User: The target is Brassica NADH dehydrogenase [ubiquinone] 1 beta subcomplex subunit 7: MEVPGSSKKMIATQDEMVAARVPLGYRDQCAHLLIPLNKCRQAEFFLPWKCEDERHVYEKCEYELVMERMLAMQKIREEEAKAKQIKLQGTALL

The starting design is a 66-residue minibinder: SIEEGIERLESEISYLEALQFKVFQEMMASGGEEAERKQKEIERIFGMIMALKTGVPFLDWLLEQQ

Backbone model:
Amino acid sequence: MEVPGSSKKMIATQDEMVAARVPLGYRDQCAHLLIPLNKCRQAEFFLPWKCEDERHVYEKCEYELVMERMLAMQKIREEEAKAKQIKLQGTALL
Amino acid sequence: SIEEGIERLESEISYLEALQFKVFQEMMASGGEEAERKQKEIERIFGMIMALKTGVPFLDWLLEQQ
């Protein structure tokens, strides 16, 4: 799923992801790198020492998304805390 | 069963993602050497998540061979 607020853009199209049988939970801004990785793994019979370059590129992309997601979630928690504080201050004035 | 294996992997991924965010929050609340240790823990958790996510497409492929 696309990471909201990420600086990364969706590059893989819906048609490309459907044709490559990308699972719904993996259809994010890094899916364009997952497609060649999965193709390589199938061609190499899922041997764990194969496809290292494809895996590295994909994992680097995913790490960047994860960091952006955690920053976005932290910002949301900070905004919720501010809103709660304002509400409590308003209640105390009554 | 293969379906049970997929469900277990997905459950572990969800758990690790929540743990990773918790460690991230602790890192943002800390500084210096402690923040560096938390950053390394985040990287370790990320590696575990990616290892599990690699397993789901393989197990899905196995199901299709049945």

How does it sit?

Model: Its first helix lays Q20, F21 and F24 along the target helix from M67 to R77. Its second runs from target Y63 and E59 to R41 and loop residues Y26 and F46. Both chains have an F46, so I specify which. All structures and binding effects here are computed, and only experiments could confirm them.

User: The start is our first reference. Characterise Q20G/F21I. Both original residues touch target M70, and F21 also meets M73 and R77.

Model: Predicted binding is greatly impaired, with no reliable placement. Lost contact and a helix-loosening glycine may both contribute.

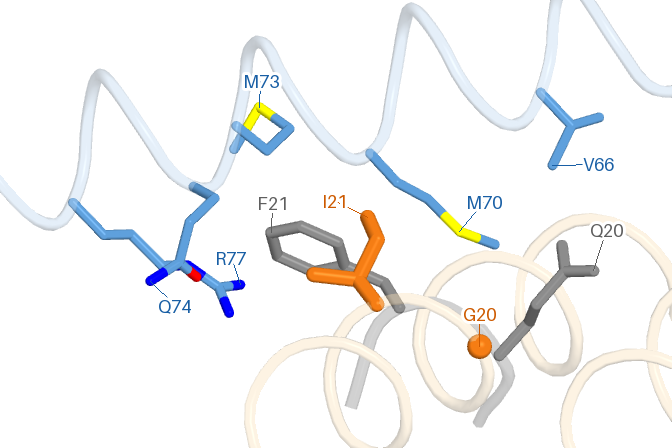
Q20G/F21I near target M70, M73 and R77, with old side chains gray, new ones orange and target residues blue. Each close-up shows one of several predicted models, with close polar atoms joined by dashes; the text follows the consensus of the predictions, so the two can differ.

User: Rate F21I/Q25K/F58Y: helps, hurts or neutral? F21 covers target M70, M73 and R77, Q25 grazes Q74 and R77, and F58 meets target F46.

Model: It hurts, by prediction. Y58 retains its contact, but I21 keeps only target M73, and K25 brings positive charge beside target R77. Repulsion may compound the thinner packing.

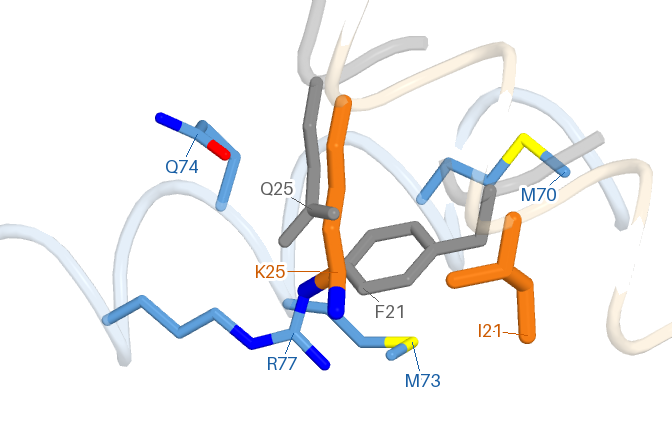
F21I and Q25K near target M70, M73 and R77.

User: Does F21S/Q25G/F46G reduce affinity? Besides those two first-helix positions, it changes binder F46, which rests against target E59, E62 and Y63.

Model: Yes, predicted affinity falls sharply, and no dependable complex emerges. Stripping a ring from each helix probably removes too much contact.

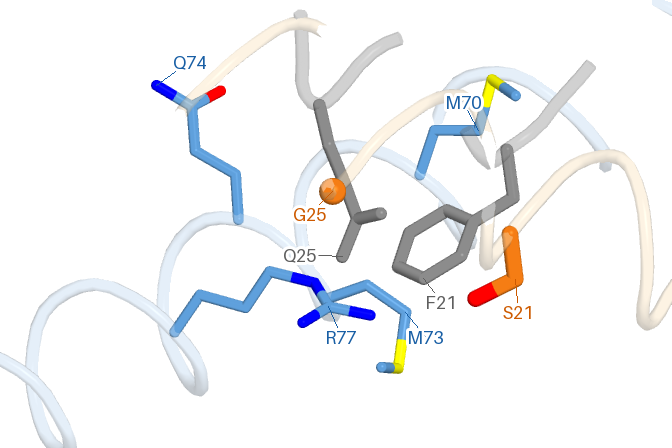
F21S and Q25G near target M73, Q74 and R77.

User: Is binding worse or better with F21Y/Q39E/F46V? It replaces the same rings, plus Q39, which hydrogen-bonds to target Y63.

Model: Far worse, as modelled. The placement is too uncertain to read contacts, and no single swap can be blamed.

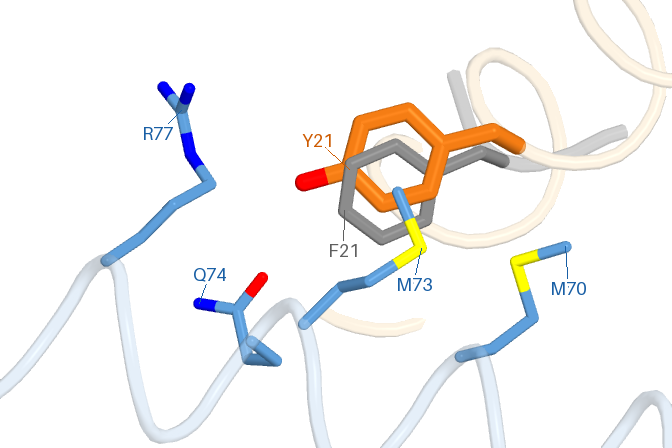
F21Y near target M70, M73 and R77.

User: Characterise F24G/I42Y/F46Q. F24 lies on target M67, M70 and L71, I42 brushes both methionines, and binder F46 sits against target Y63 and its neighbours.

Model: Computed binding is severely impaired, without a credible docking. Losing two rings while enlarging a neighbour plausibly spoils the fit.

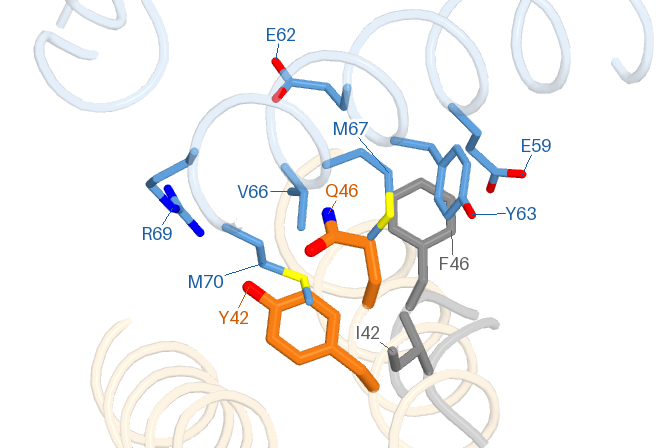
F46Q and I42Y near target E62, Y63, M67 and M70.

User: How would you rate F21L/F24M, replacing both rings around target M70?

Model: It is predicted to hurt. The binder shifts: L21 keeps only target M73, M24 moves to R69, M70 and M73, and binder Q39 and E43 leave target Y63. Hydrophobicity alone seems insufficient to hold the alignment.

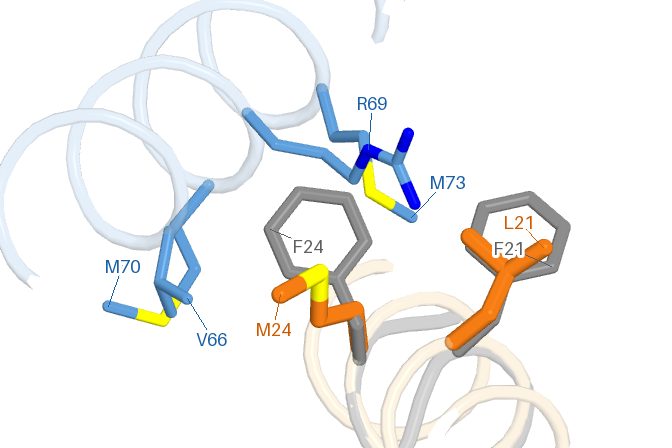
F21L/F24M near target R69, M70 and M73, with the old binder overlaid on the new pose.

User: Does V56A/P57Y reduce affinity? In the second helix, V56 only skims target Y26, and P57 target R41.

Model: No, predicted affinity rises greatly, making this the reference. A56 has no lasting contact, but Y57 meets target N38 and F46 and hydrogen-bonds to Q42. Binder T54's hydrogen bond to target R41 is no longer a backbone one. Tyrosine probably fills unused space, and removing proline may steady the helix.

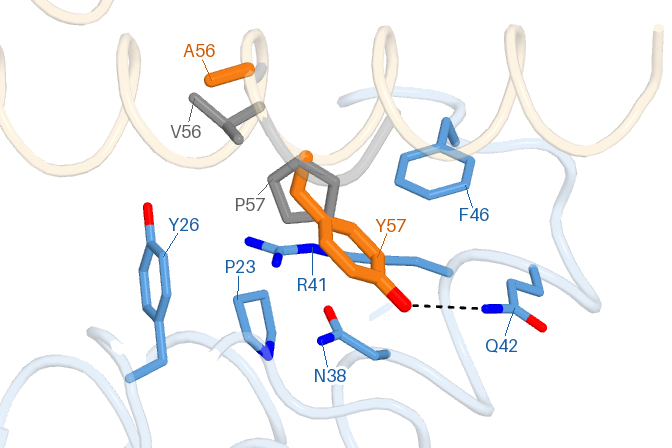
V56A/P57Y near target Y26, N38, Q42 and F46.

User: Is F24Y/F58Y worse or better? These rings touch the target's M67, M70 and L71 patch and its F46, respectively.

Model: Neither; predicted binding is about unchanged, so the reference stays. Both keep their partners, and Y24 adds target Q74. The hydroxyls apparently fit without adding much.

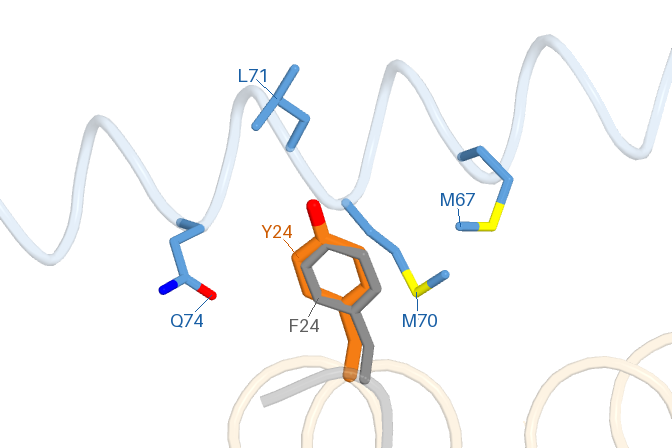
F24Y near target M67, M70, L71 and Q74.

User: Characterise F46R/K53E. Binder F46 currently contacts target E59, E62, Y63 and V66, while K53 leans on target Y26.

Model: Modelled binding is greatly impaired. R46 retains only target V66, forming no salt bridge with the glutamates, while E53 still meets Y26. Lost packing or the charge reversal at 53 could be responsible.

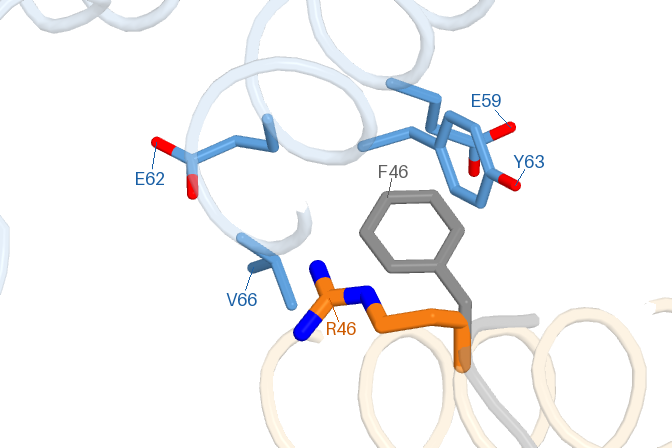
F46R near target E59, E62, Y63 and V66.

User: Rate K22E/A56V/Y57M. K22 and A56 lack stable partners, and Y57 engages target N38, Q42 and F46.

Model: It helps in the prediction and becomes the reference. M57 gives up the hydrogen bond but nestles among target Y26, L34 and F46. Binder M50 gains target Y58 and E62, and T54 gains target F46. A flexible nonpolar chain may suit that patch, although E22 and V56 could contribute without steady contacts.

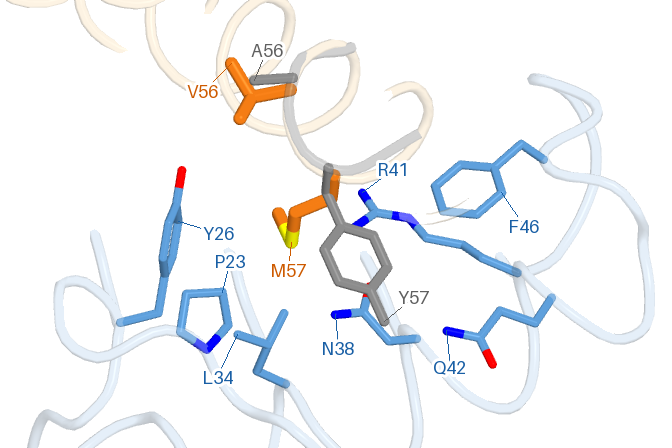
Y57M and A56V near target Y26, L34 and F46.

User: Does Q25D/E43L/F46S reduce affinity? Q25 grazes target R77, E43 touches Y63, and binder F46 spans target E59, E62 and Y63.

Model: Yes, computed affinity drops. D25 forms a salt bridge with target R77, but L43 and S46 touch only Y63, which loses its hydrogen bond from binder Q39. The bridge apparently cannot offset those losses.

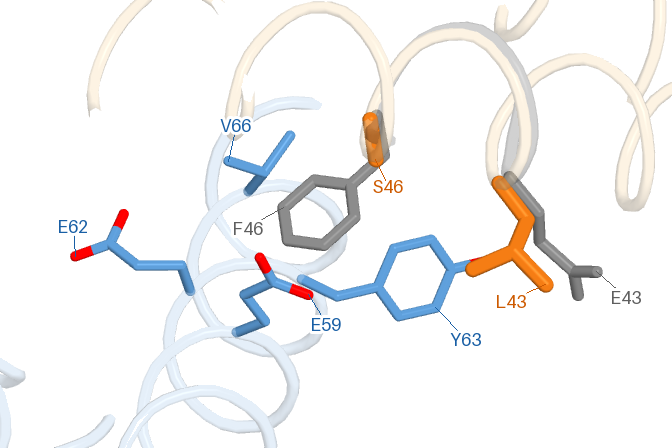
F46S and E43L near target E59, E62 and Y63.

User: Is binding worse or better with Q20M/E43D? The originals contact target M70 and Y63, respectively.

Model: Neither, by prediction. M20 adds target V66 and D43 hydrogen-bonds to Y63, while binder W61 loses target F45. The small changes may cancel.

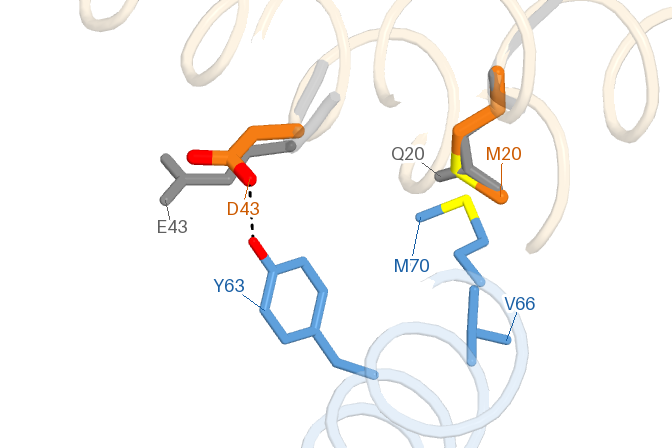
Q20M/E43D near target Y63, V66 and M70.

User: Characterise E43D/F46H/E64V. Binder E43 and F46 share target Y63, and E64 now just brushes target R21.

Model: Expected binding is essentially unchanged. H46 lies against target E62 and Y63 and hydrogen-bonds to E59's backbone, D43 bonds to Y63, and V64 meets R21. Histidine's ring may stand in for phenylalanine's.

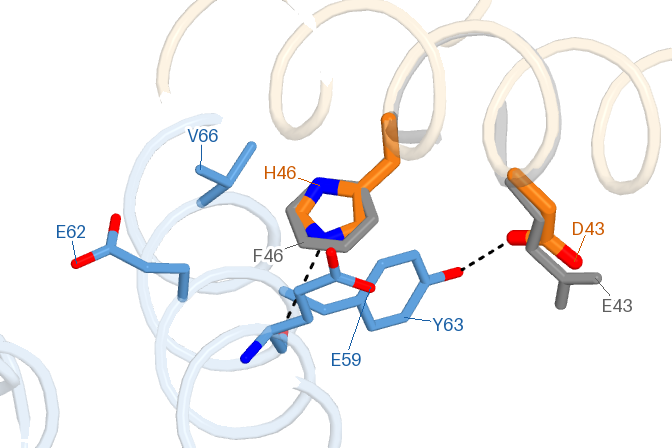
F46H and E43D near target E59, E62 and Y63.

User: Rate F46E/E64R, again changing the ring beside the target's glutamates and the residue near its R21.

Model: Neutral, as computed. E46 keeps only target Y63, and R64 sits against the like-charged R21. These contacts don't explain the tolerance, though binder V56 and M57 find new partners.

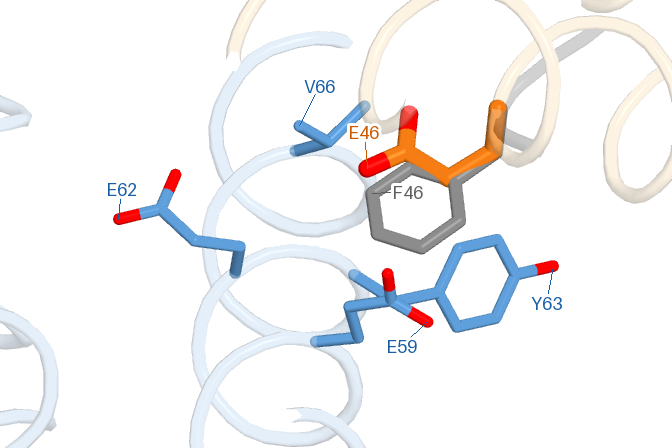
F46E near target E59, E62 and Y63.

User: Does R8T/F21A/M57F reduce affinity? R8 has no steady partner, F21 covers target M70, M73 and R77, and M57 meets target Y26, L34 and F46.

Model: No, predicted affinity seems steady. A21 hardly reaches target M70, while F57 adds target P23 and N38. Either that gain offsets a loss, or F21 is dispensable here.

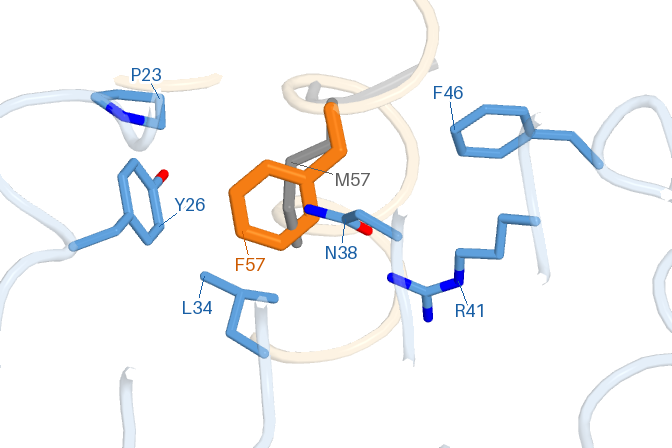
M57F near target P23, Y26, L34, N38 and F46.

User: Is F21I/F24L/K53I worse or better? The rings cover the target's M67 to R77 stretch, and K53 touches its Y26.

Model: Worse, as modelled. I53 keeps target Y26, but the binder shifts, L24 settles on target M70 and M73, I21 makes only glancing contact, and M57 loses target F46. As with F21L/F24M, this suggests the ring at 24 helps set the alignment.

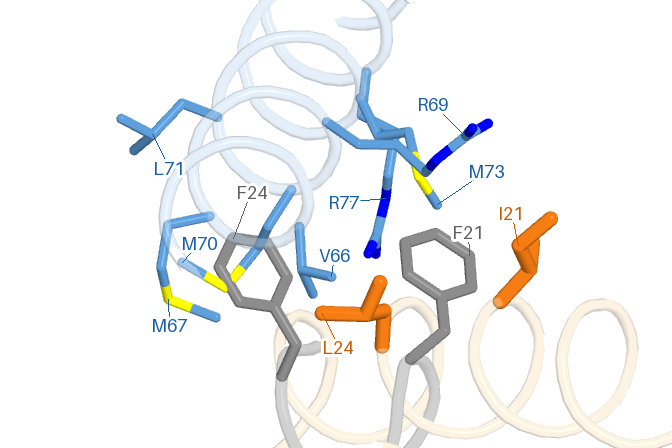
F24L and F21I near target M67, M70, L71 and M73.

User: Characterise F21V/Q39H/E43D. F21 meets target M70, M73 and R77, while Q39 and E43 engage target Y63.

Model: Predicted binding is about the same. V21 keeps both methionines, and H39 and D43 each hydrogen-bond to Y63. With F24 present, a smaller residue at 21 seems adequate on this reference.

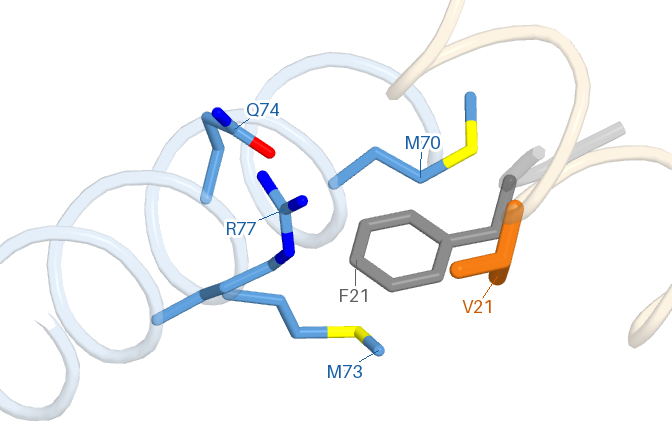
F21V near target M70, M73 and R77.

User: Rate R8K/Q20M/E43K. R8 lacks a regular contact, Q20 touches target M70, and E43 target Y63.

Model: The prediction is neutral. K8 remains unengaged, M20 adds target V66, and K43 stays on Y63, although binder Q39 loses its hydrogen bond. Charge at 43 appears to matter little.

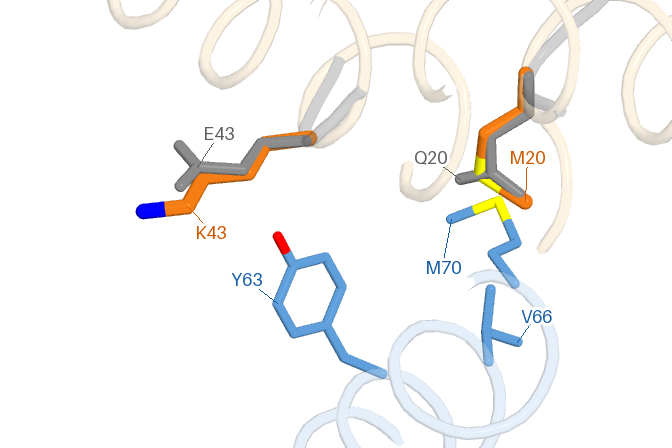
Q20M and E43K near target Y63, V66 and M70.

User: Does E43Y/W61Y/E64Q reduce affinity? E43 touches target Y63, W61 covers target Q42, F45 and F46, and E64 skims target R21.

Model: No, modelled affinity holds roughly level. Y43 keeps target Y63, Y61 retains target Q42 and F46, and Q64 rests on R21. A smaller ring at 61 seems sufficient.

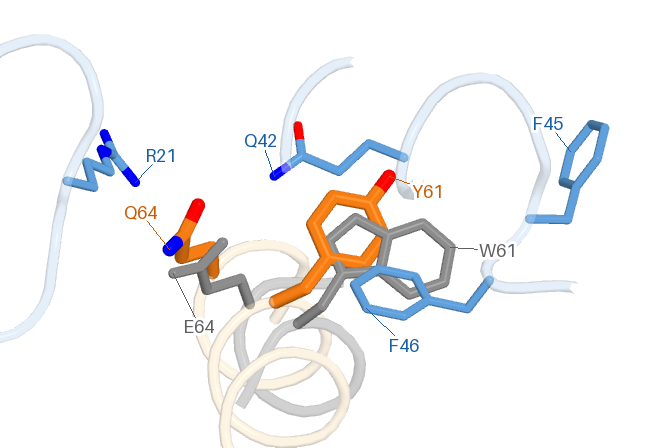
W61Y and E64Q near target R21, Q42, F45 and F46.

User: Which design comes out best overall?

Model: The current reference, carrying K22E/P57M relative to the start: SIEEGIERLESEISYLEALQFEVFQEMMASGGEEAERKQKEIERIFGMIMALKTGVMFLDWLLEQQ

It is predicted to bind far better than the start, with a confidently modelled interface.

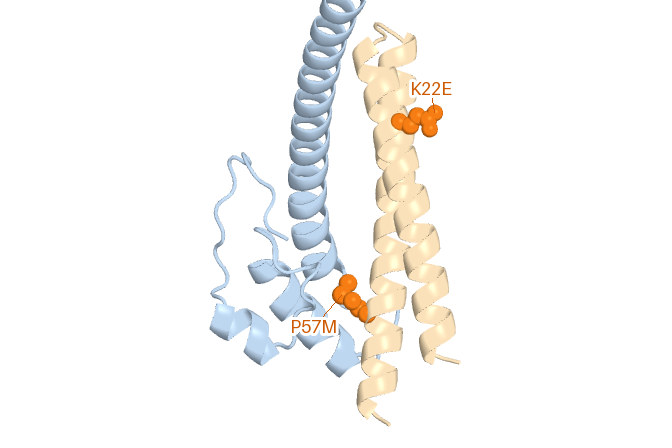
The final complex, target pale blue and binder pale orange, with E22 and M57 as orange spheres.

User: What does this target want from a binder?

Model: The predictions favor a sizeable nonpolar or aromatic side chain in place of proline at binder 57, reaching target F46 and, with methionine or phenylalanine, Y26 and L34. Both gains change this position, though never alone. They also favor phenylalanine or tyrosine at 24, over target M67, M70 and L71. The best design supports these with M50 against target Y58, E59 and E62, T54 bonded to target R41, and rings at 58 and 61 against target F46.

At binder 46, phenylalanine suits the surface around target Y63. Histidine and glutamate are tolerated in the combinations tried, whereas glycine, valine, glutamine, arginine and serine appear only in poorer variants. Positions 43 and 64 are permissive, and 21 can sometimes shrink. The predictions argue against losing the ring at 24 or shrinking several interface rings together, and more tentatively against putting glycine in the helices or replacing K53 beside target Y26.